# Minibinder variants against Immunity protein 7

The target was Immunity protein 7.

Target sequence: MLAELLTEIERQDEGDGREPLVSLELFFEDNDDHGSIGGNLSEHPGVPAFYATLRRVRDRADVTDVLVGISVVPGGGEWPFSDRVQVVTSAPAGDVHAWVAELVPDSVAQKARAVTVWWG

Starting binder: MTDPEARATMSILRELMKYLFRELRKKRRAGLGSAEYPEDRMLKEMLAAATAGYRFLFDFRRRNA

Co-folded model of the target and the binder:
Amino acid sequence: MLAELLTEIERQDEGDGREPLVSLELFFEDNDDHGSIGGNLSEHPGVPAFYATLRRVRDRADVTDVLVGISVVPGGGEWPFSDRVQVVTSAPAGDVHAWVAELVPDSVAQKARAVTVWWG
Amino acid sequence: MTDPEARATMSILRELMKYLFRELRKKRRAGLGSAEYPEDRMLKEMLAAATAGYRFLFDFRRRNA
């Protein structure tokens, strides 16, 4: 729900200024704004396809969580935008890239203790 | 307008939206994000306009795919 999503983003903005990271449910439930993630893609698979694939990744035994980074909050009742997802896993970036290949990410790279999947 | 032109314009608008949002976040964290400051209102209006443009072009590309 948009209200819950915005509340969580605001709570995180009070911290150290890092990009907000929200659950798959907060970002994807009731999200009918198909341009809110992967908007640059030539053949956009739709928000439901992002949600389904990322849930499948989160369900893996070697994945602790999958979090959505928030890049823009436009205001005015608009859905926030995301350009990246963090996969909390010990698996190498190459494995994560294979898991999300159908979403056609522009970059998949290990950063610290997570693998970042970026559309961009 | 062609599809490559729309895609290039969307890329520019997305970077502008990210810049404007970061500027607004910086002001809010510093305690300077009051609605009383004309600069803050201008940044919010620019962000709203850029977002509207981005969404229009996203829909345009889908309709003309």

All structures and all changes in binding described here came from computation, and none was measured.

## The first helix and the target surface around Val72

Round 1 changed binder phenylalanine 21 to tyrosine and ranked about level with the start, which remained the working design. Either ring lay against target Ser71, Val72 and Val73, and the added hydroxyl found no partner.

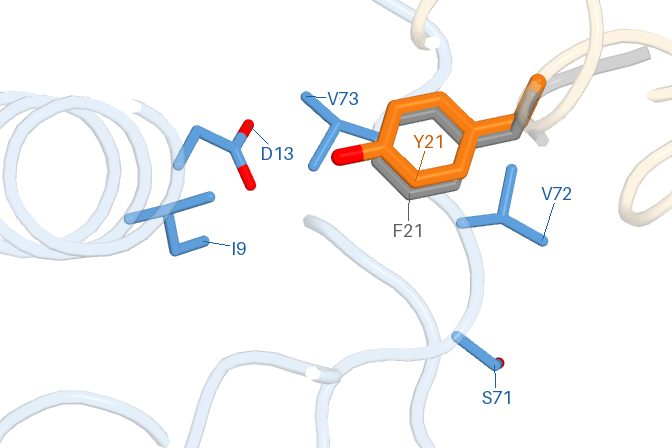
Phenylalanine 21 (gray) to tyrosine (orange), with target Ser71, Val72 and Val73 among the residues in blue. Throughout, dashed lines are the polar contacts of just the one model drawn; only those that persist from model to model count as bonds in the text.

Round 2 paired phenylalanine 21 to tyrosine with arginine 28 to glutamate, and the ranking hardly moved. The ring kept its contacts, while position 28 lost its salt bridge to target Asp13, suggesting that this bridge was dispensable. Neither replacement was kept.

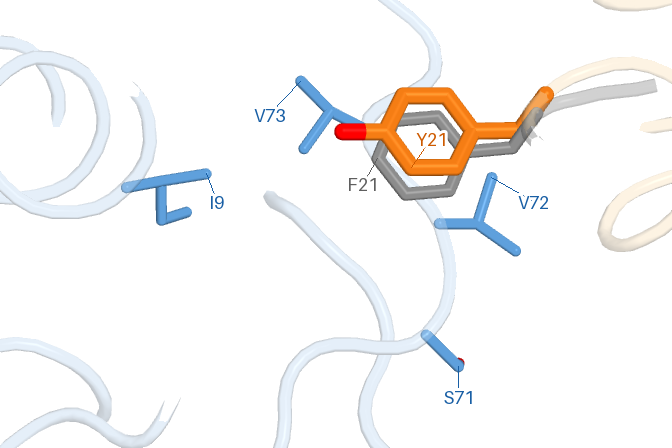
Phenylalanine 21 to tyrosine, beside target Ile9, Ser71, Val72 and Val73.

In round 3, lysine 18 to arginine ranked about the same and was set aside. Arginine preserved the salt bridge to target Asp83 but gave up lysine's packing against Ser71 and Val72. Elsewhere, binder Arg28 gained a bridge to target Glu10.

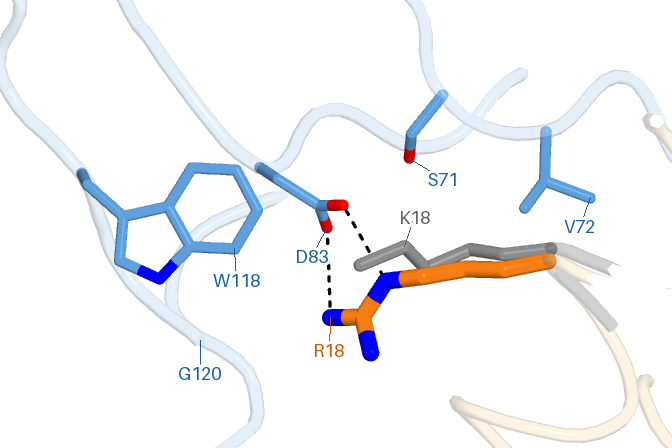
Lysine 18 to arginine, near target Ser71, Val72 and Asp83.

Round 4 combined arginine 14 to tyrosine with arginine 61 to tyrosine, leaving the rank essentially unchanged. Position 14 traded hydrogen bonds to the backbone of target Trp119 and Gly120 for packing against Phe81 and Asp83. Position 61 lost its faint contact with the target's Gly39 to Ser42 loop. The pair was dropped.

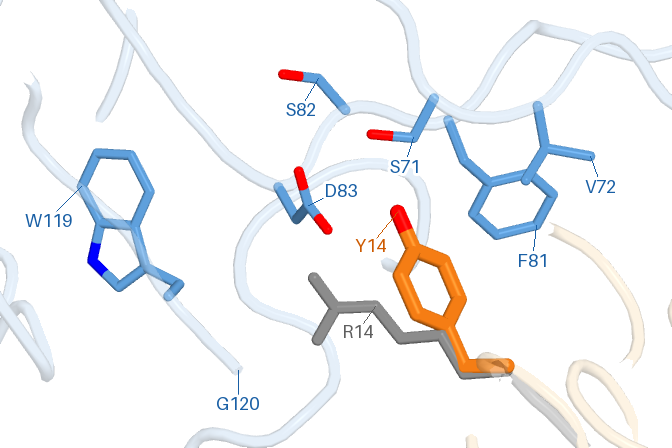
Arginine 14 to tyrosine, with target Phe81, Asp83, Trp119 and Gly120.

Round 5, phenylalanine 21 to tyrosine plus arginine 25 to methionine, ranked on a par with the working design and was not adopted. The ring's contacts held, but position 25 lost its salt bridge to target Asp13 and its hydrogen bond to the backbone of target Arg18. Binder Arg29 picked up a bridge to that aspartate, perhaps compensating.

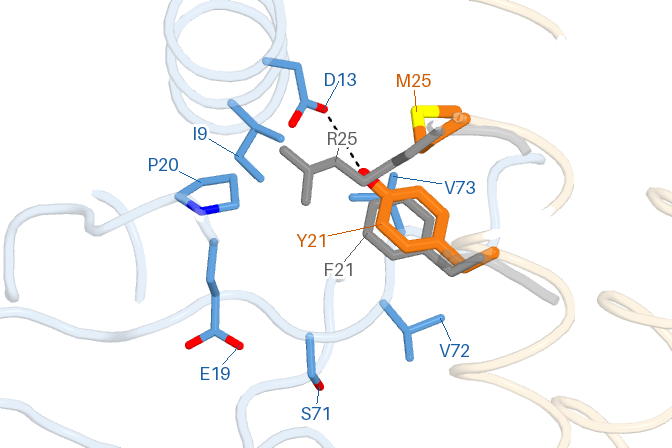
Phenylalanine 21 to tyrosine and arginine 25 to methionine, with target Asp13, Ser71, Val72 and Val73.

Changing lysine 18 to threonine in round 6 made no real difference to the ranking. The short side chain only grazed target Ser71 and Val72 and lacked the salt bridge to Asp83, so that charge pair apparently contributed little here. Lysine stayed.

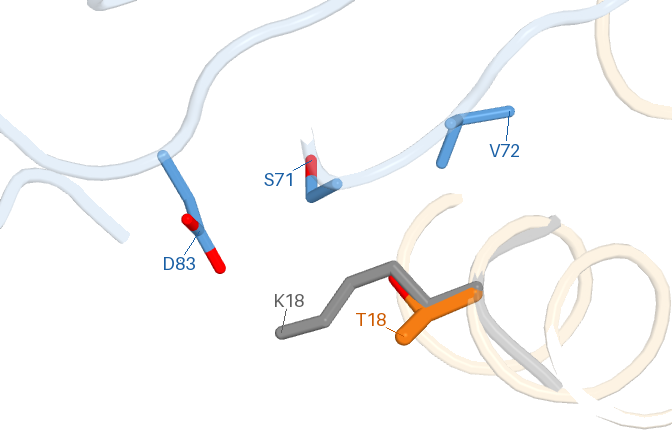
Lysine 18 to threonine, beside target Ser71, Val72 and Asp83.

Round 7 changed phenylalanine 21 to leucine, which ranked far worse and was discarded. The ring had rested on target Ser71, Val72 and Val73. The leucine variant could not be placed reliably on the target, so there were no new contacts to explain the drop.

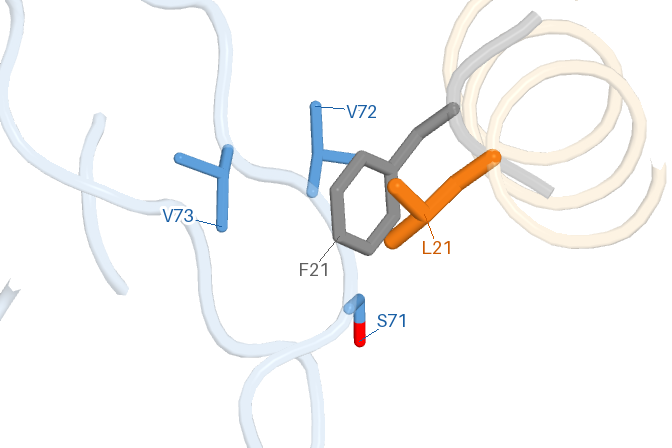
Phenylalanine 21 to leucine, with target Ser71, Val72 and Val73.

In round 8, phenylalanine 21 to threonine ranked better and became the working design. Threonine gave up contact with target Ser71, still packed against Val72 and Val73, and added a hydrogen bond to the Val73 backbone. Its methyl and hydroxyl groups probably suited a loop that offered both greasy side chains and an accessible backbone.

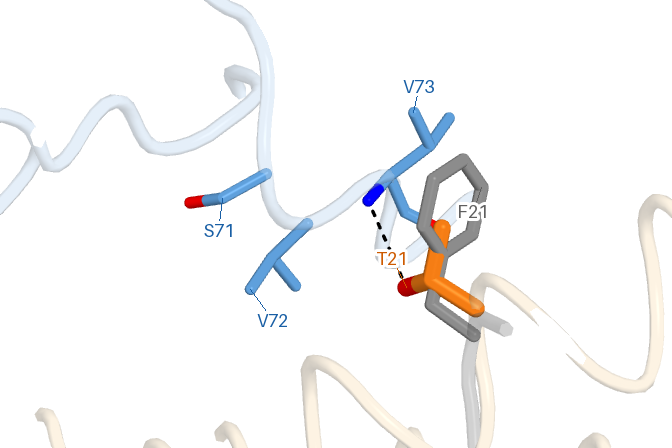
Phenylalanine 21 to threonine, with target Ser71, Val72 and Val73.

## Around target Ser71 and Asp83

Round 9 brought lysine 18 to tyrosine together with alanine 65 to glycine; the pair ranked worse and was dropped. Position 18 kept its contact with target Ser71 but lost the Asp83 salt bridge, and position 65 no longer brushed target Ser42. Losing that bridge had been tolerated in round 6, so tyrosine's bulk or glycine's flexibility may have mattered more.

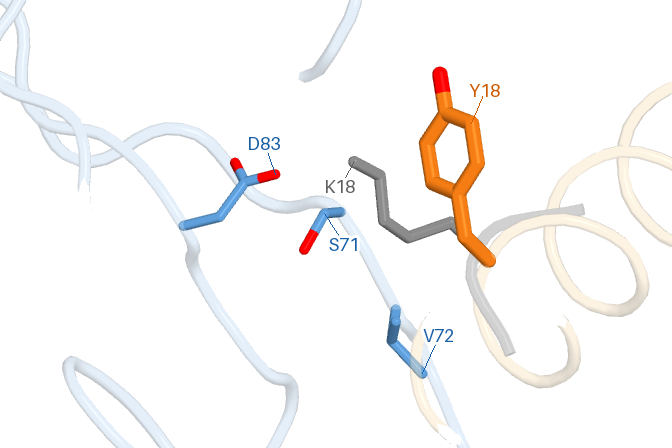
Lysine 18 to tyrosine, near target Ser71, Val72 and Asp83.

Round 10 tried arginine 14 to tyrosine alone, and it ranked better and was carried forward. In the working design, the arginine had only skimmed target Asp83. Tyrosine settled against target Val72, Phe81 and Asp83 and hydrogen-bonded to Ser71 and the Asp83 backbone. Those bonds may explain the contrast with round 4, where they were absent and the binder also differed at positions 21 and 61.

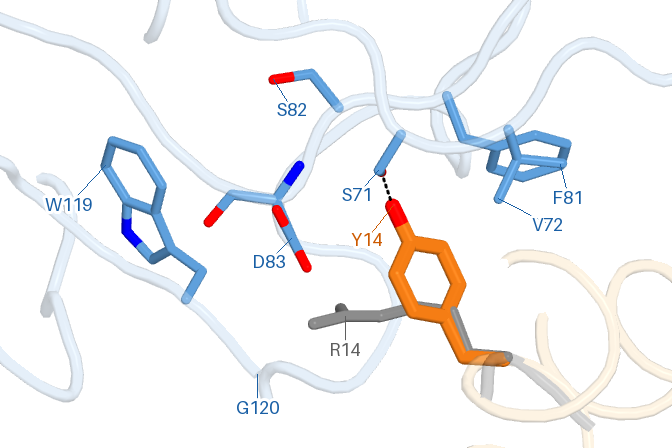
Arginine 14 to tyrosine, among target Ser71, Val72, Phe81 and Asp83.

## The second helix and the target loop around Ser42

With arginine 55 to lysine and arginine 62 to glutamine, round 11 ranked better, and both replacements were kept. Lysine retained the salt bridges to target Asp33 and Glu78 and the contact with Phe81, but lost a hydrogen bond to the Trp79 backbone. At position 62, arginine had scarcely reached target His44, whereas glutamine bonded to the backbone of Leu41, Ser42 and His44. An amide can both donate and accept hydrogen bonds, which plausibly suited this loop, though neither replacement was tested alone.

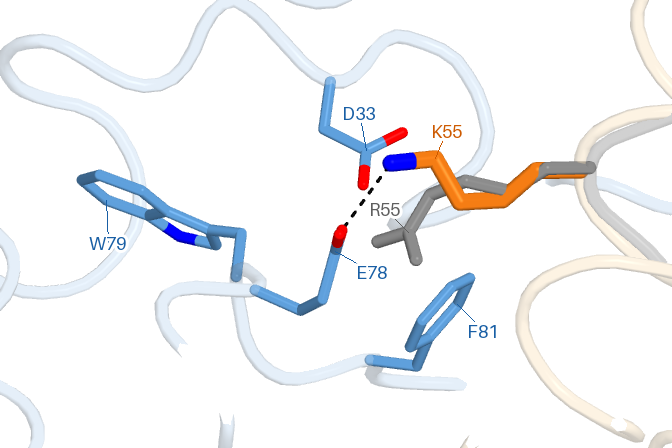
Arginine 55 to lysine, with target Asp33, Glu78, Trp79 and Phe81.

Arginine 61 to histidine ranked worse in round 12, so arginine stayed. Histidine still touched target Ser42 but lost the hydrogen bond to the Asn40 backbone, probably for lack of reach. Binder Arg29 also lost a bond to the backbone of target Gly15.

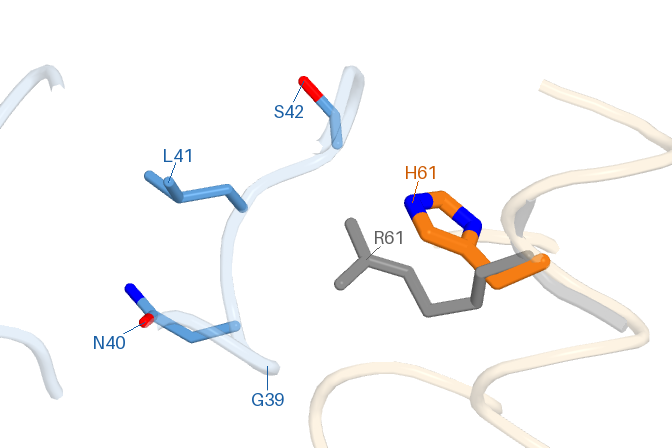
Arginine 61 to histidine, along target Gly39, Asn40, Leu41 and Ser42.

## The patches around target Asp13 and His34

Round 13 joined arginine 25 to phenylalanine with aspartate 40 to threonine, and the pair ranked better and entered the working design. Position 25 exchanged its salt bridge with target Asp13 for packing across Ile9, Asp13 and Val73, while binder Arg29 took over the bridge. Binder position 40 had no lasting target contact before or after. Covering nonpolar surface may have helped, but the two replacements were not separated.

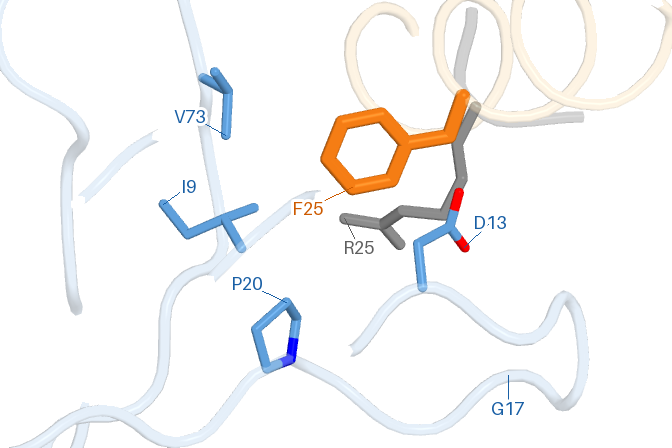
Arginine 25 to phenylalanine, near target Ile9, Asp13 and Val73.

Round 14 changed threonine 21 to methionine and phenylalanine 58 to asparagine, and ranked far worse. Methionine stayed against target Val72 and Val73 but lost the backbone hydrogen bond. Asparagine bonded to target His34, replacing a ring that had spread over His34, Gly35, Gly39 and His44. Binder Phe25 also slipped off target Ile9 and Val73. Either replacement could have driven the fall, and both were discarded.

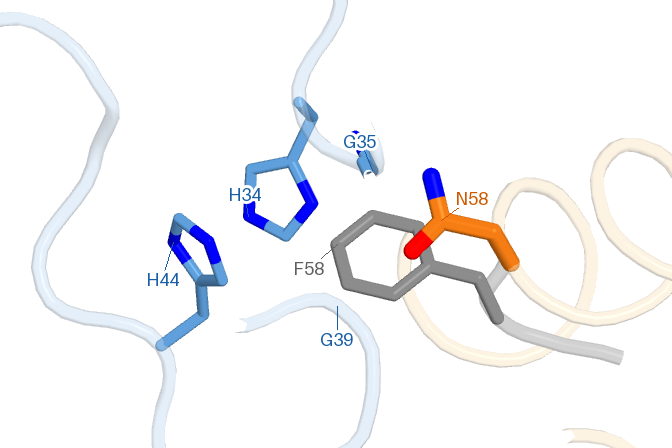
Phenylalanine 58 to asparagine, with target His34, Gly35, Gly39 and His44.

In round 15, phenylalanine 25 to leucine ranked about equal, and phenylalanine was retained. Leucine lost the packing against target Ile9 and Val73 and hardly met Asp13, while binder Arg28 gained a salt bridge to target Glu10. The ring's contacts therefore did not clearly account for the gain in round 13.

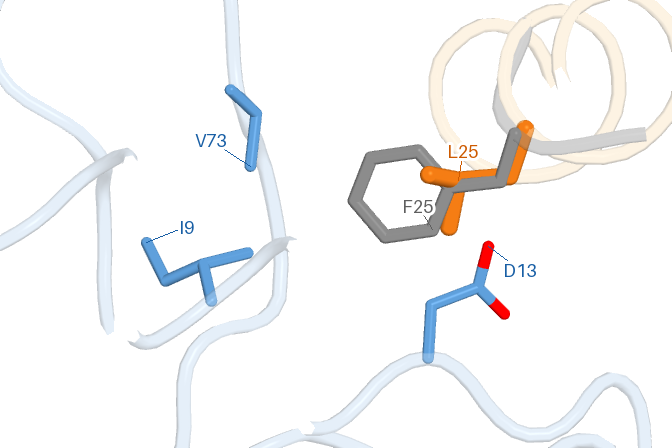
Phenylalanine 25 to leucine, beside target Ile9, Asp13 and Val73.

## The second helix over target Pro74

Leucine 47 to valine left the ranking much as it was in round 16 and was not kept. Both side chains leaned on target Pro74, so the smaller hydrophobic group seemed sufficient.

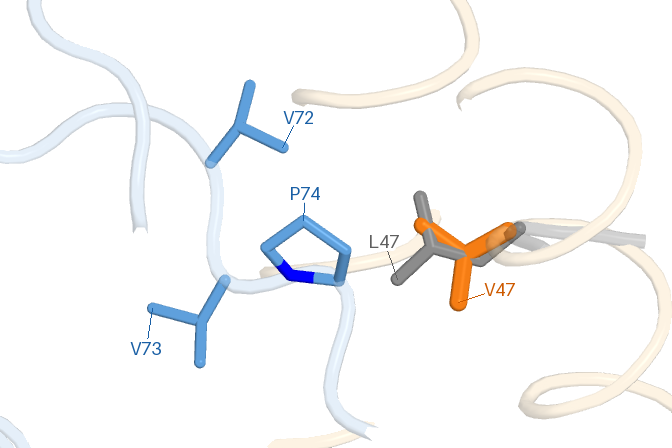
Leucine 47 to valine, near target Val72, Val73 and Pro74.

Round 17, threonine 51 to valine, ranked neither better nor worse, and threonine stayed. The similarly shaped side chains both sat against target Pro74 and Phe81, suggesting that the hydroxyl mattered little here.

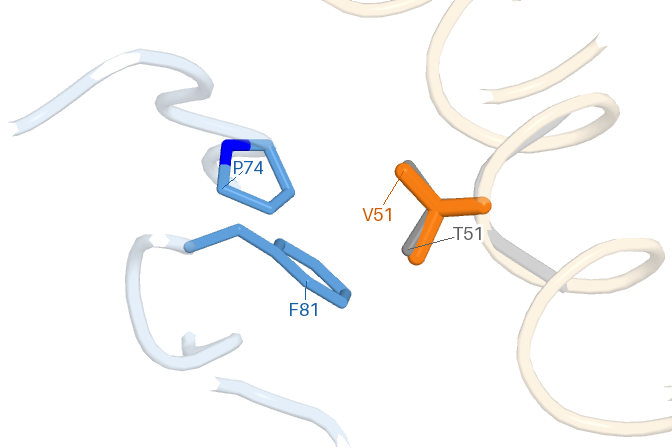
Threonine 51 to valine, with target Pro74 and Phe81.

## The whole interface

The best design overall came from round 13 and ranked far better than the start, with a confidently predicted interface. It carried the replacements Tyr14, Thr21, Phe25, Thr40, Lys55 and Gln62.

Final binder: MTDPEARATMSILYELMKYLTRELFKKRRAGLGSAEYPETRMLKEMLAAATAGYKFLFDFRQRNA

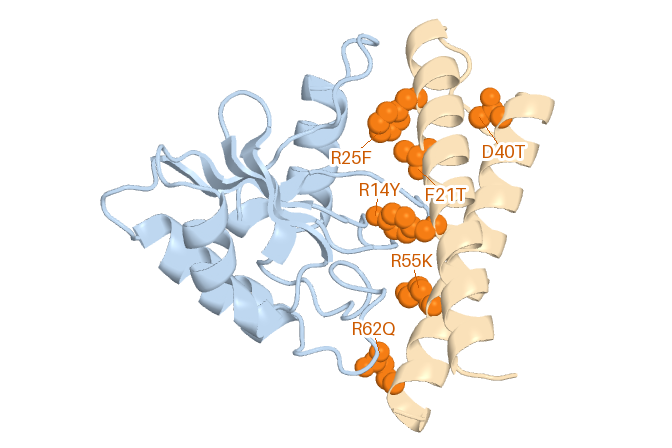
The final complex, with the target pale blue, the binder pale orange and side chains that differ from the start as orange spheres.

The predictions favored binders that combined packing with hydrogen bonds to the target's loop backbones. On the first helix, that meant tyrosine at 14, reaching target Ser71 and Asp83, and threonine at 21, against target Val73. On the second, they favored a long arginine at 61 and, as a pair, lysine at 55 between target Asp33 and Glu78 with glutamine at 62 along the Ser42 loop.

The modelled nonpolar contact rested on binder Met17, Leu47, Thr51 and Tyr54 over target Val72, Pro74 and Phe81, and on the binder's Phe58 ring by target His34 and His44. Position 25 accepted phenylalanine or leucine, positions 47 and 51 tolerated valine, and the salt bridges from 18 and 28 appeared expendable in the starting design. The predictions argued against leucine at 21, histidine at 61, tyrosine at 18 combined with glycine at 65, and methionine at 21 combined with asparagine at 58.